Interviewer: The starting design is an antibody Fv against the thiamine biosynthesis protein ThiS from Sulfolobaceae.

Target: MKVTVQLVRENKEIVVELPEKATVKDLLKKIGYRVQGSVVVKDGLPIVEDERLNDGDKVQVFLAASGG

Starting design: VH: EVQLLESGGGLVQPGGSLRLSCAASGFTSSIYRESWVRQAPGKGLEWVSSILSFGNLTYYADSVKGRFTISRDNSKNTLYLQMNSLRAEDTAVYYCARIDFESGRVRFLGHVWGQGTTVTVSS VL: QAVLTQPASLSASPGASASLTCTLRSGINVGYLYIYWYQQKPGSPPQYLLRYKSDSDKQQGSGVPSRFSGSKDASANAGILLISGLQSEDEADYYCMIFRDNREVFGGGTKLTVL

The predicted pose of the binder on its target:
Amino acid sequence: MKVTVQLVRENKEIVVELPEKATVKDLLKKIGYRVQGSVVVKDGLPIVEDERLNDGDKVQVFLAASGG
Amino acid sequence: EVQLLESGGGLVQPGGSLRLSCAASGFTSSIYRESWVRQAPGKGLEWVSSILSFGNLTYYADSVKGRFTISRDNSKNTLYLQMNSLRAEDTAVYYCARIDFESGRVRFLGHVWGQGTTVTVSS
Amino acid sequence: QAVLTQPASLSASPGASASLTCTLRSGINVGYLYIYWYQQKPGSPPQYLLRYKSDSDKQQGSGVPSRFSGSKDASANAGILLISGLQSEDEADYYCMIFRDNREVFGGGTKLTVL
Repeated sequence: MKVTVQLVRENKEIVVELPEKATVKDLLKKIGYRVQGSVVVKDGLPIVEDERLNDGDKVQVFLAASGG
Repeated sequence: EVQLLESGGGLVQPGGSLRLSCAASGFTSSIYRESWVRQAPGKGLEWVSSILSFGNLTYYADSVKGRFTISRDNSKNTLYLQMNSLRAEDTAVYYCARIDFESGRVRFLGHVWGQGTTVTVSS
Repeated sequence: QAVLTQPASLSASPGASASLTCTLRSGINVGYLYIYWYQQKPGSPPQYLLRYKSDSDKQQGSGVPSRFSGSKDASANAGILLISGLQSEDEADYYCMIFRDNREVFGGGTKLTVL
């Protein structure tokens, strides 16, 4: 599946390819972000690390601290 | 559980302005979404605007873009809605509503509503 | 076409069950979303009842009786609020809501009458 990710602090957008049934945690690991210290937003609402993603999802990723 | 108290409603002429306030107290988290939702007399719920606790993320319904501004004073734990260029169709009860998440795990904690404040726009 | 459609009214007898539907517009898959439910009594603010995505991913609001529950009808593309053991105090307006495109999108509401 493919997920569109907006890296808000970096002001860039990437498309990430993930296995079926991948979660927010899997997305963060794929893009090199720590699960602790990251907030993932979908449709204007933060989503949990264990939440499954779907093909075509658009998410925004925020860091609690720089350096991720 | 967070408690929400709205104020600032009143009677205003078309084209006028009002600022609504929503004071939050009790339990709060650092990860939340705060919203204004309005209800015209005898009608359903209509989302107006939201602000997220992180990033500079604000969202507006199309019917209020350019006229309304959502903001927050963190030192007072108070949400605001600045309403300009008011129209008769803005007449409604305005509710403040808030969703909190656990900071460590981003676990949904529920959705809390205030009692509402009434805005009447009439000539 | 409205994003969420609810019947305007529904009547049911005390002690029976009521199923309140919230139908999503074609092109929005109910299976991928949390459906949020709210109760509103006359002169009062809405109260959050519950959200439902699946049996393993749902949340009951604080103090909301277990006779309120969520489910989905995939063939109808609809969320369902089930109220069992209806009581007179369940007479109220019920709204569904979803998050979509950063917005909170409400249904038109269903007035439940218990008689």

How does it sit?

Designer: Numbering each chain sequentially, it centers on the target loop around Leu45. Heavy-chain Ile99 and Phe101 and light-chain Phe99 surround that leucine, while heavy-chain Arg33 and light-chain Asn102 hydrogen-bond to the target's Gly44 backbone. All structures and binding effects here are computed, with no experimental test.

Interviewer: What does light-chain Tyr32Thr do?

Designer: The tyrosine rests against target Asn54. Predicted binding is unchanged, so the starting design remains our template, the best so far. Threonine keeps the contact, suggesting the ring is dispensable.

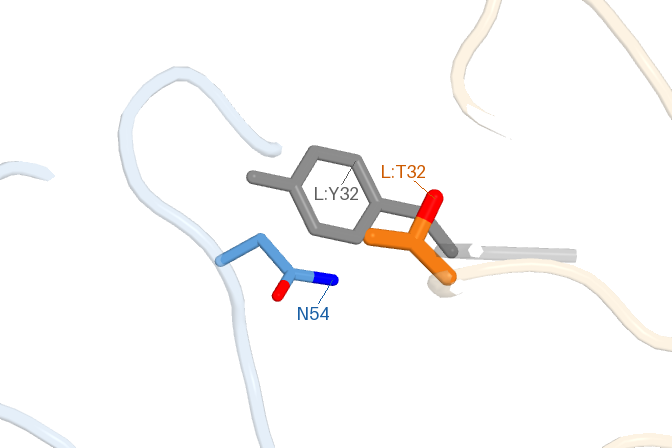
Light-chain Tyr32Thr beside target Asn54, with the old side chain gray, the new one orange and target residues blue. Each close-up shows one of several predicted models, with close polar atoms joined by dashes; the text follows the consensus of the predictions, so the two can differ.

Interviewer: And heavy-chain Arg33His/Phe101Tyr with light-chain Phe99His?

Designer: The originals cover target Gly44, Leu45 and Pro46. This mutant underperforms in silico. Both histidines touch Leu45, but the tyrosine keeps only Pro46, and arginine's bond to Gly44 disappears. Either loss could matter.

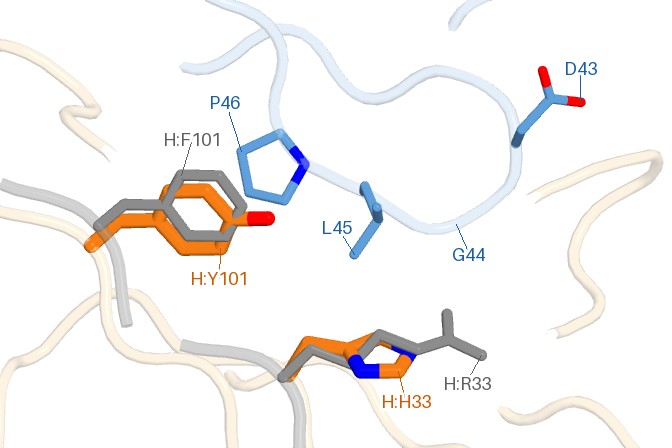
Heavy-chain Arg33His/Phe101Tyr along target Asp43 to Pro46.

Interviewer: What about light-chain Phe99Trp alone?

Designer: Phenylalanine lies against target Leu45, and this substitution is predicted to be harmful. Tryptophan still reaches Leu45, while heavy-chain Leu52 shifts from target Gly44 to Val41. The larger ring may fit less comfortably.

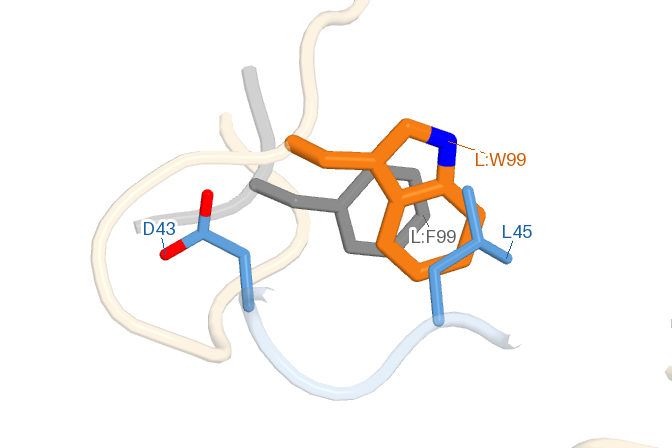
Light-chain Phe99Trp near target Asp43 and Leu45.

Interviewer: Heavy-chain Ile31Trp/Gly55Arg with light-chain Lys53Asn?

Designer: On the target, isoleucine meets Pro46, glycine grazes Phe62, and lysine pairs with Glu51. Predicted binding is unchanged. Tryptophan keeps Pro46, and arginine contacts Phe62 and bonds to the target's Leu63 backbone. However, the salt bridge goes, and heavy-chain Phe54 leaves target Val41 and Pro46. Gains and losses may cancel.

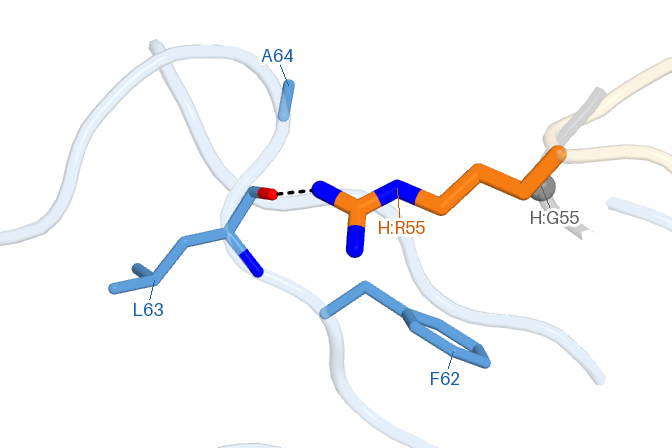
Heavy-chain Gly55Arg near target Phe62, Leu63 and Ala64, with the old binder overlaid on the new pose.

Interviewer: How does heavy-chain Val106Gly fare?

Designer: Valine sits against target Pro46, and removing it is predicted to be harmless. Glycine only brushes target Val48, but heavy-chain Arg105 gains a salt bridge to target Asp50, possibly compensating.

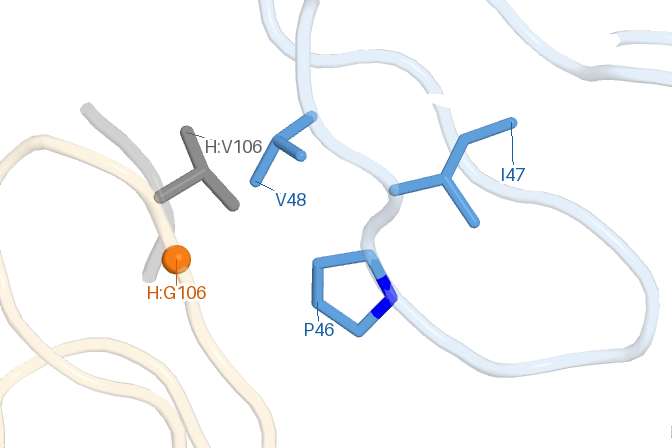
Heavy-chain Val106Gly beside target Pro46, Ile47 and Val48.

Interviewer: And light-chain Tyr32Trp/Arg100Lys?

Designer: Tyrosine contacts target Asn54, and arginine skims target Asp43. Predicted binding is unchanged, as is the template. The replacements make much the same contacts, probably because each conserves the original chemistry.

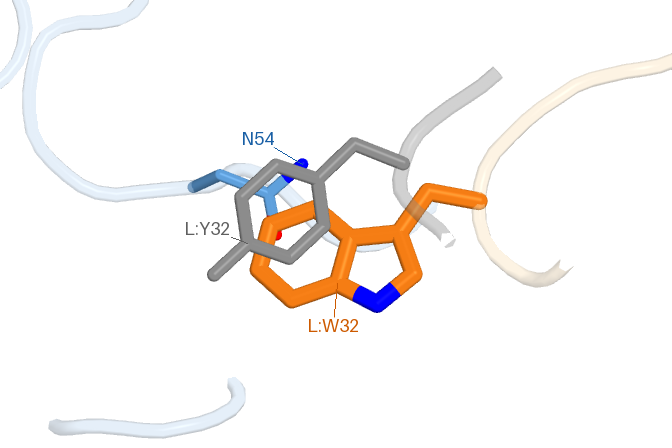
Light-chain Tyr32Trp beside target Asn54.

Interviewer: What about heavy-chain Phe54Ile with light-chain Phe99Tyr?

Designer: The heavy-chain ring spans target Val39, Val41, Pro46 and Phe62, and the light-chain ring meets Leu45. The mutant outperforms in silico and becomes the template. Isoleucine retains Val39 and Phe62, and tyrosine retains Leu45. Heavy-chain Leu52 trades target Gly44 for Val41, and heavy-chain Arg33 adds Leu45. The hydrophobic surfaces may fit together better, though neither substitution can be credited alone.

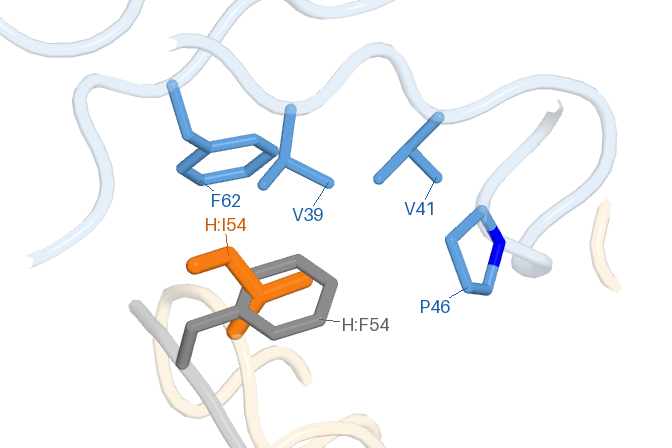
Heavy-chain Phe54Ile among target Val39, Val41, Pro46 and Phe62.

Interviewer: Heavy-chain Ser103Val?

Designer: Serine hydrogen-bonds to the backbone of target Gly68. The substitution is predicted to be harmless, but is not kept. Valine makes no lasting contact, so that bond to a presumably mobile chain end may be worth little.

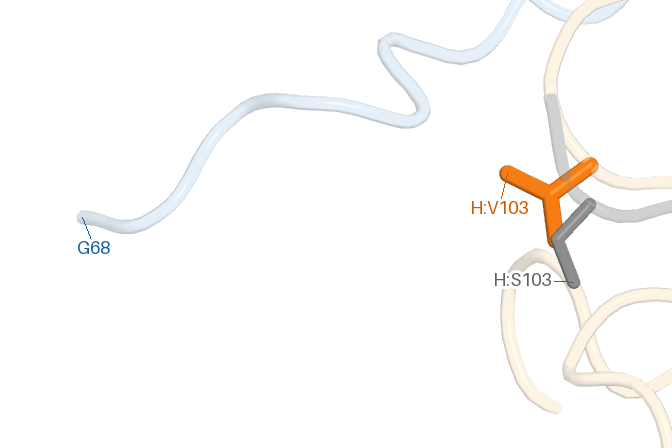
Heavy-chain Ser103Val near target Gly68.

Interviewer: What does light-chain Asp57His do?

Designer: Aspartate has no stable target contact. Predicted binding is improved, and histidine joins the template. It hydrogen-bonds to target Asp50 and lies against both Asp50 and Glu51. This acidic patch likely prefers a hydrogen-bonding ring to another negative charge.

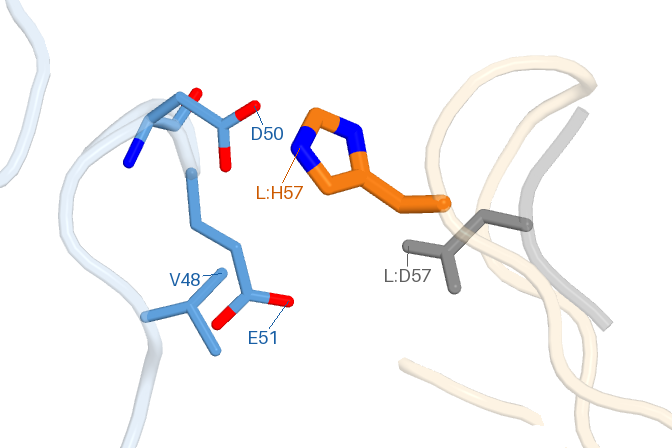
Light-chain Asp57His near target Val48, Asp50 and Glu51.

Interviewer: And heavy-chain Arg33His with light-chain Lys53Tyr/His57Lys?

Designer: In this template, the originals hydrogen-bond to target Gly44, Arg52 and Asp50, respectively. Predicted binding is sharply reduced. The new histidine keeps only target Leu45, tyrosine loses contact, and lysine bonds to Asp50's backbone without the former packing. Heavy-chain Ile99 also leaves Leu45. These losses probably accumulate.

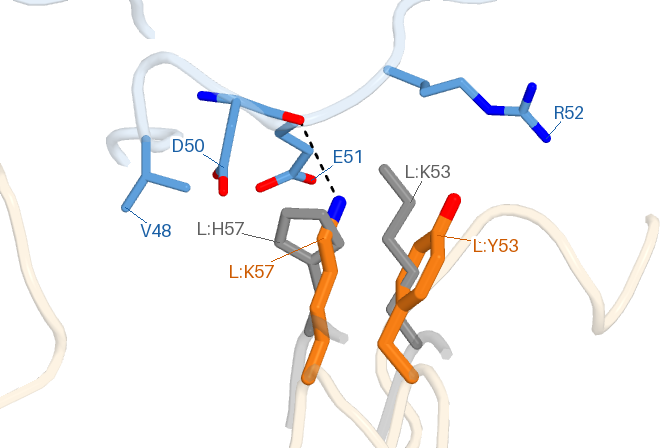
Light-chain Lys53Tyr/His57Lys near target Val48, Asp50, Glu51 and Arg52.

Interviewer: What about heavy-chain Gly55Arg by itself?

Designer: Glycine hardly reaches target Phe62. The mutant underperforms in silico. Arginine leans on Phe62, without the bond to target Leu63 seen in the earlier combination. Losing glycine's backbone freedom may carry a cost that goes uncompensated here.

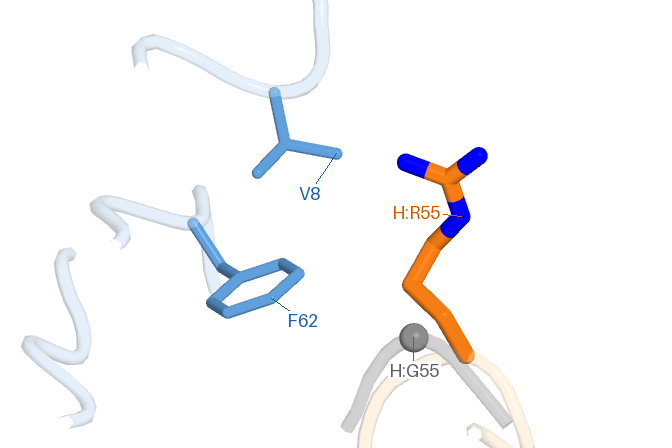
Heavy-chain Gly55Arg near target Val8 and Phe62.

Interviewer: Heavy-chain Gly55Glu with light-chain His57Leu?

Designer: Glycine grazes target Phe62, while histidine engages target Asp50 and Glu51. The pair is predicted to be very harmful. Glutamate contacts Phe62, and leucine keeps only Glu51. Losing the glycine and the Asp50 hydrogen bond may both contribute.

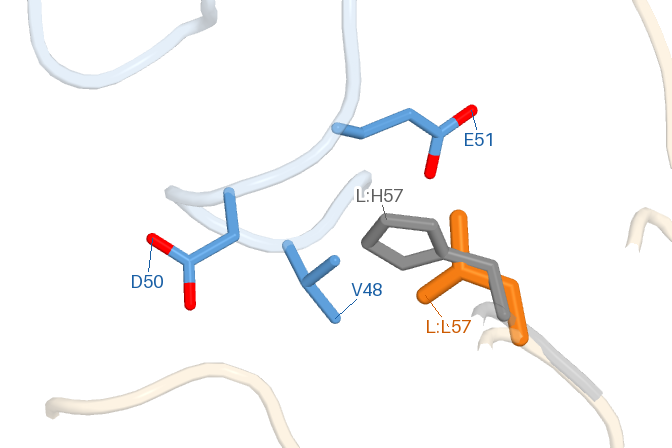
Light-chain His57Leu near target Val48, Asp50 and Glu51.

Interviewer: How does light-chain Arg100His/Asp101Arg fare?

Designer: Arginine skims target Asp43, and the light-chain aspartate bonds to it through its own backbone, bringing like charges close. Predicted binding is unchanged, so the template stays. The faint contact and backbone bond persist, while removing the repulsion apparently buys little.

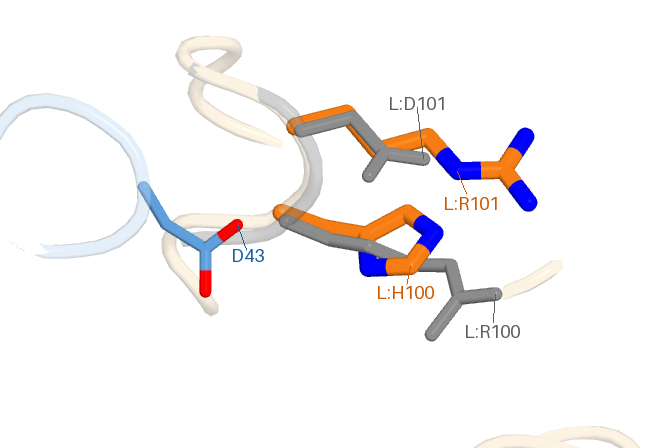
Light-chain Arg100His/Asp101Arg beside target Asp43.

Interviewer: And heavy-chain Gly104Asn with light-chain Tyr32His/Leu33Tyr?

Designer: Glycine brushes target Gln36 and Gly37, tyrosine meets target Asn54, and leucine has no stable partner. Predicted binding is improved, and all three substitutions enter the template. Histidine adds a hydrogen bond to Asn54, the new tyrosine grazes target Asp43, and asparagine makes no lasting contact. Heavy-chain Val106 gains target Val48. The added bond may help, but its effect is not isolated.

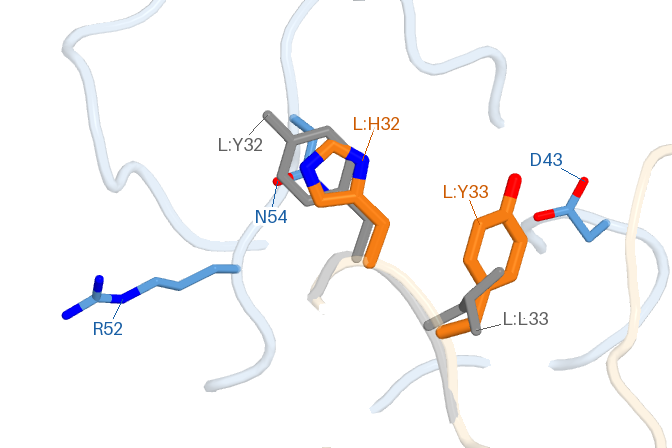
Light-chain Tyr32His/Leu33Tyr near target Asp43, Arg52 and Asn54.

Interviewer: What about light-chain His32Gly/Tyr99Asp?

Designer: Histidine bonds to target Asn54, and tyrosine covers target Leu45. This mutant underperforms badly in silico. Glycine loses the bond, and aspartate sits against Leu45. Placing a charge on that hydrophobic side chain is probably costly, though either substitution could contribute.

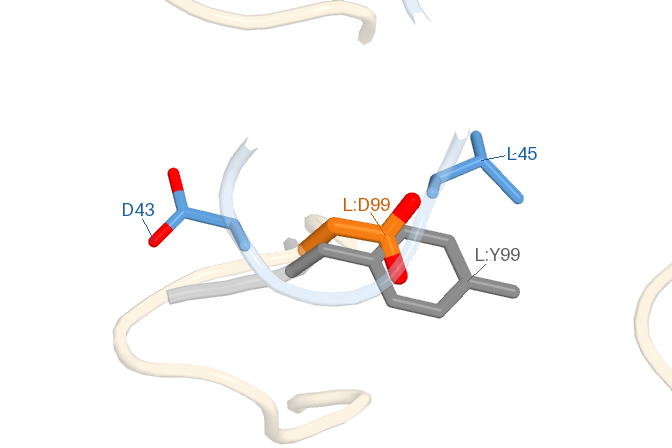
Light-chain Tyr99Asp near target Asp43 and Leu45.

Interviewer: Heavy-chain Arg33Gln/Gly55Arg with light-chain Tyr33Met?

Designer: Arginine holds target Gly44 and Leu45, while glycine and tyrosine skim target Phe62 and Asp43. Predicted binding is reduced. Glutamine keeps Leu45 without the Gly44 bond, the new arginine meets Phe62, and methionine has no stable contact. The missing bond may matter, and Gly55Arg alone is already predicted to be harmful.

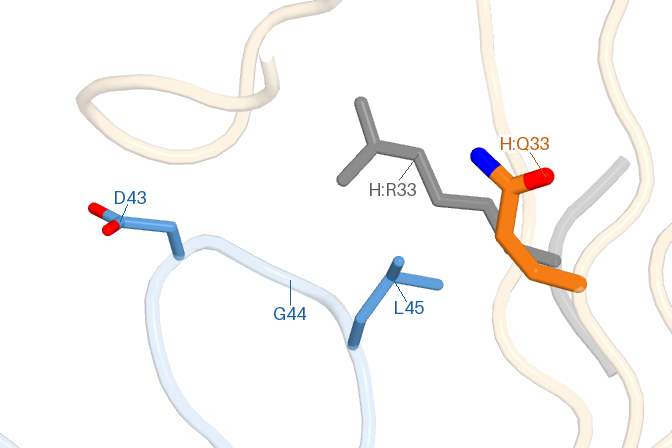
Heavy-chain Arg33Gln beside target Asp43, Gly44 and Leu45.

Interviewer: How about light-chain Tyr36Phe/Arg51His/His57Tyr?

Designer: The tyrosine and the framework arginine lightly touch target Leu45, and histidine bonds to target Asp50. The combination is predicted to be harmful. Both faint Leu45 contacts vanish, and heavy-chain Arg33 leaves it too. The new tyrosine contacts target Val48 and bonds to the Asp50 and Glu51 backbone, but a looser hold on Leu45 may outweigh that.

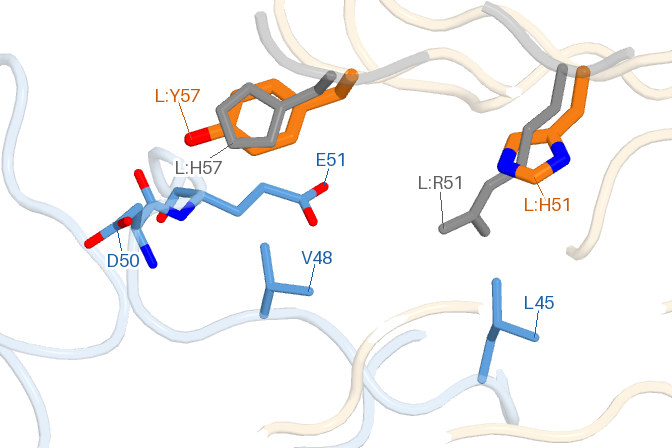
Light-chain Arg51His/His57Tyr near target Leu45, Val48, Asp50 and Glu51.

Interviewer: And heavy-chain Leu52Phe/Leu57Thr with light-chain His57Tyr?

Designer: Heavy-chain Leu52 meets target Val41, the other leucine grazes target Gln60 and Phe62, and histidine bonds to target Asp50. The mutant underperforms in silico. Phenylalanine adds target Pro46 and tyrosine again bonds to the acidic patch's backbone, while threonine loses contact and heavy-chain Tyr59 leaves target Gly44. These mixed changes offer no clear explanation.

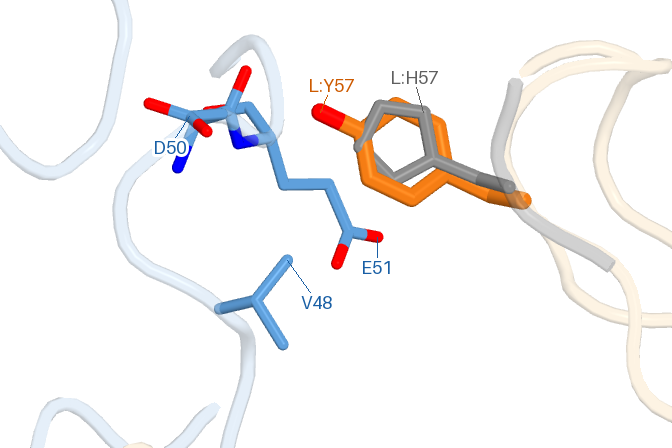
Light-chain His57Tyr near target Val48, Asp50 and Glu51.

Interviewer: Which design ranks highest overall?

Designer: The template carrying heavy-chain Phe54Ile/Gly104Asn and light-chain Tyr32His/Leu33Tyr/Asp57His/Phe99Tyr. It far outperforms the start in silico, with a confidently modeled interface.

Its sequence: VH: EVQLLESGGGLVQPGGSLRLSCAASGFTSSIYRESWVRQAPGKGLEWVSSILSIGNLTYYADSVKGRFTISRDNSKNTLYLQMNSLRAEDTAVYYCARIDFESNRVRFLGHVWGQGTTVTVSS VL: QAVLTQPASLSASPGASASLTCTLRSGINVGHYYIYWYQQKPGSPPQYLLRYKSDSHKQQGSGVPSRFSGSKDASANAGILLISGLQSEDEADYYCMIYRDNREVFGGGTKLTVL

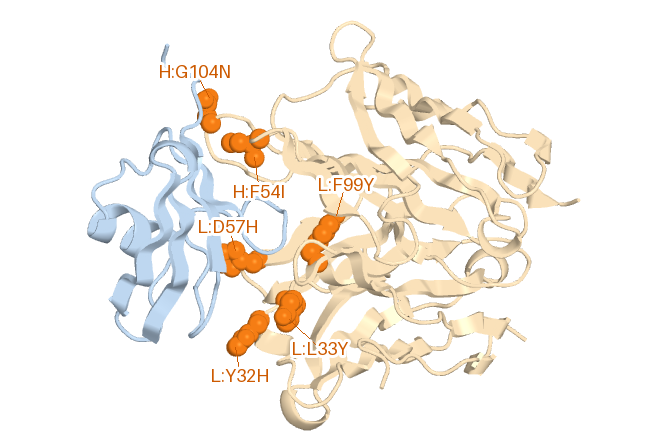
The final complex, with the target pale blue, the binder pale orange and side chains differing from the start as orange spheres.

Interviewer: What does this target want from a binder?

Designer: The predictions favor hydrophobic and aromatic cover for target Leu45 and Pro46, supplied by heavy-chain Ile31, Ile99 and Phe101 and light-chain Tyr99. Alongside, aliphatic heavy-chain Leu52 and Ile54 cover target Val39, Val41 and Phe62, while heavy-chain Arg33 and light-chain Asn102 donate hydrogen bonds to the target's Gly44 backbone.

At the polar edge, the clearest preference is light-chain His57 against target Asp50. Light-chain Lys53 pairs with target Glu51, and light-chain His32 bonds to target Asn54, though threonine, tyrosine and tryptophan are also tolerated beside that asparagine.

The predictions disfavor tryptophan at light-chain 99 and a lone arginine substitution at heavy-chain Gly55. With less certainty, because the substitutions come in groups, they also argue against aspartate or histidine at light-chain 99, and against replacing heavy-chain Arg33 or light-chain His57.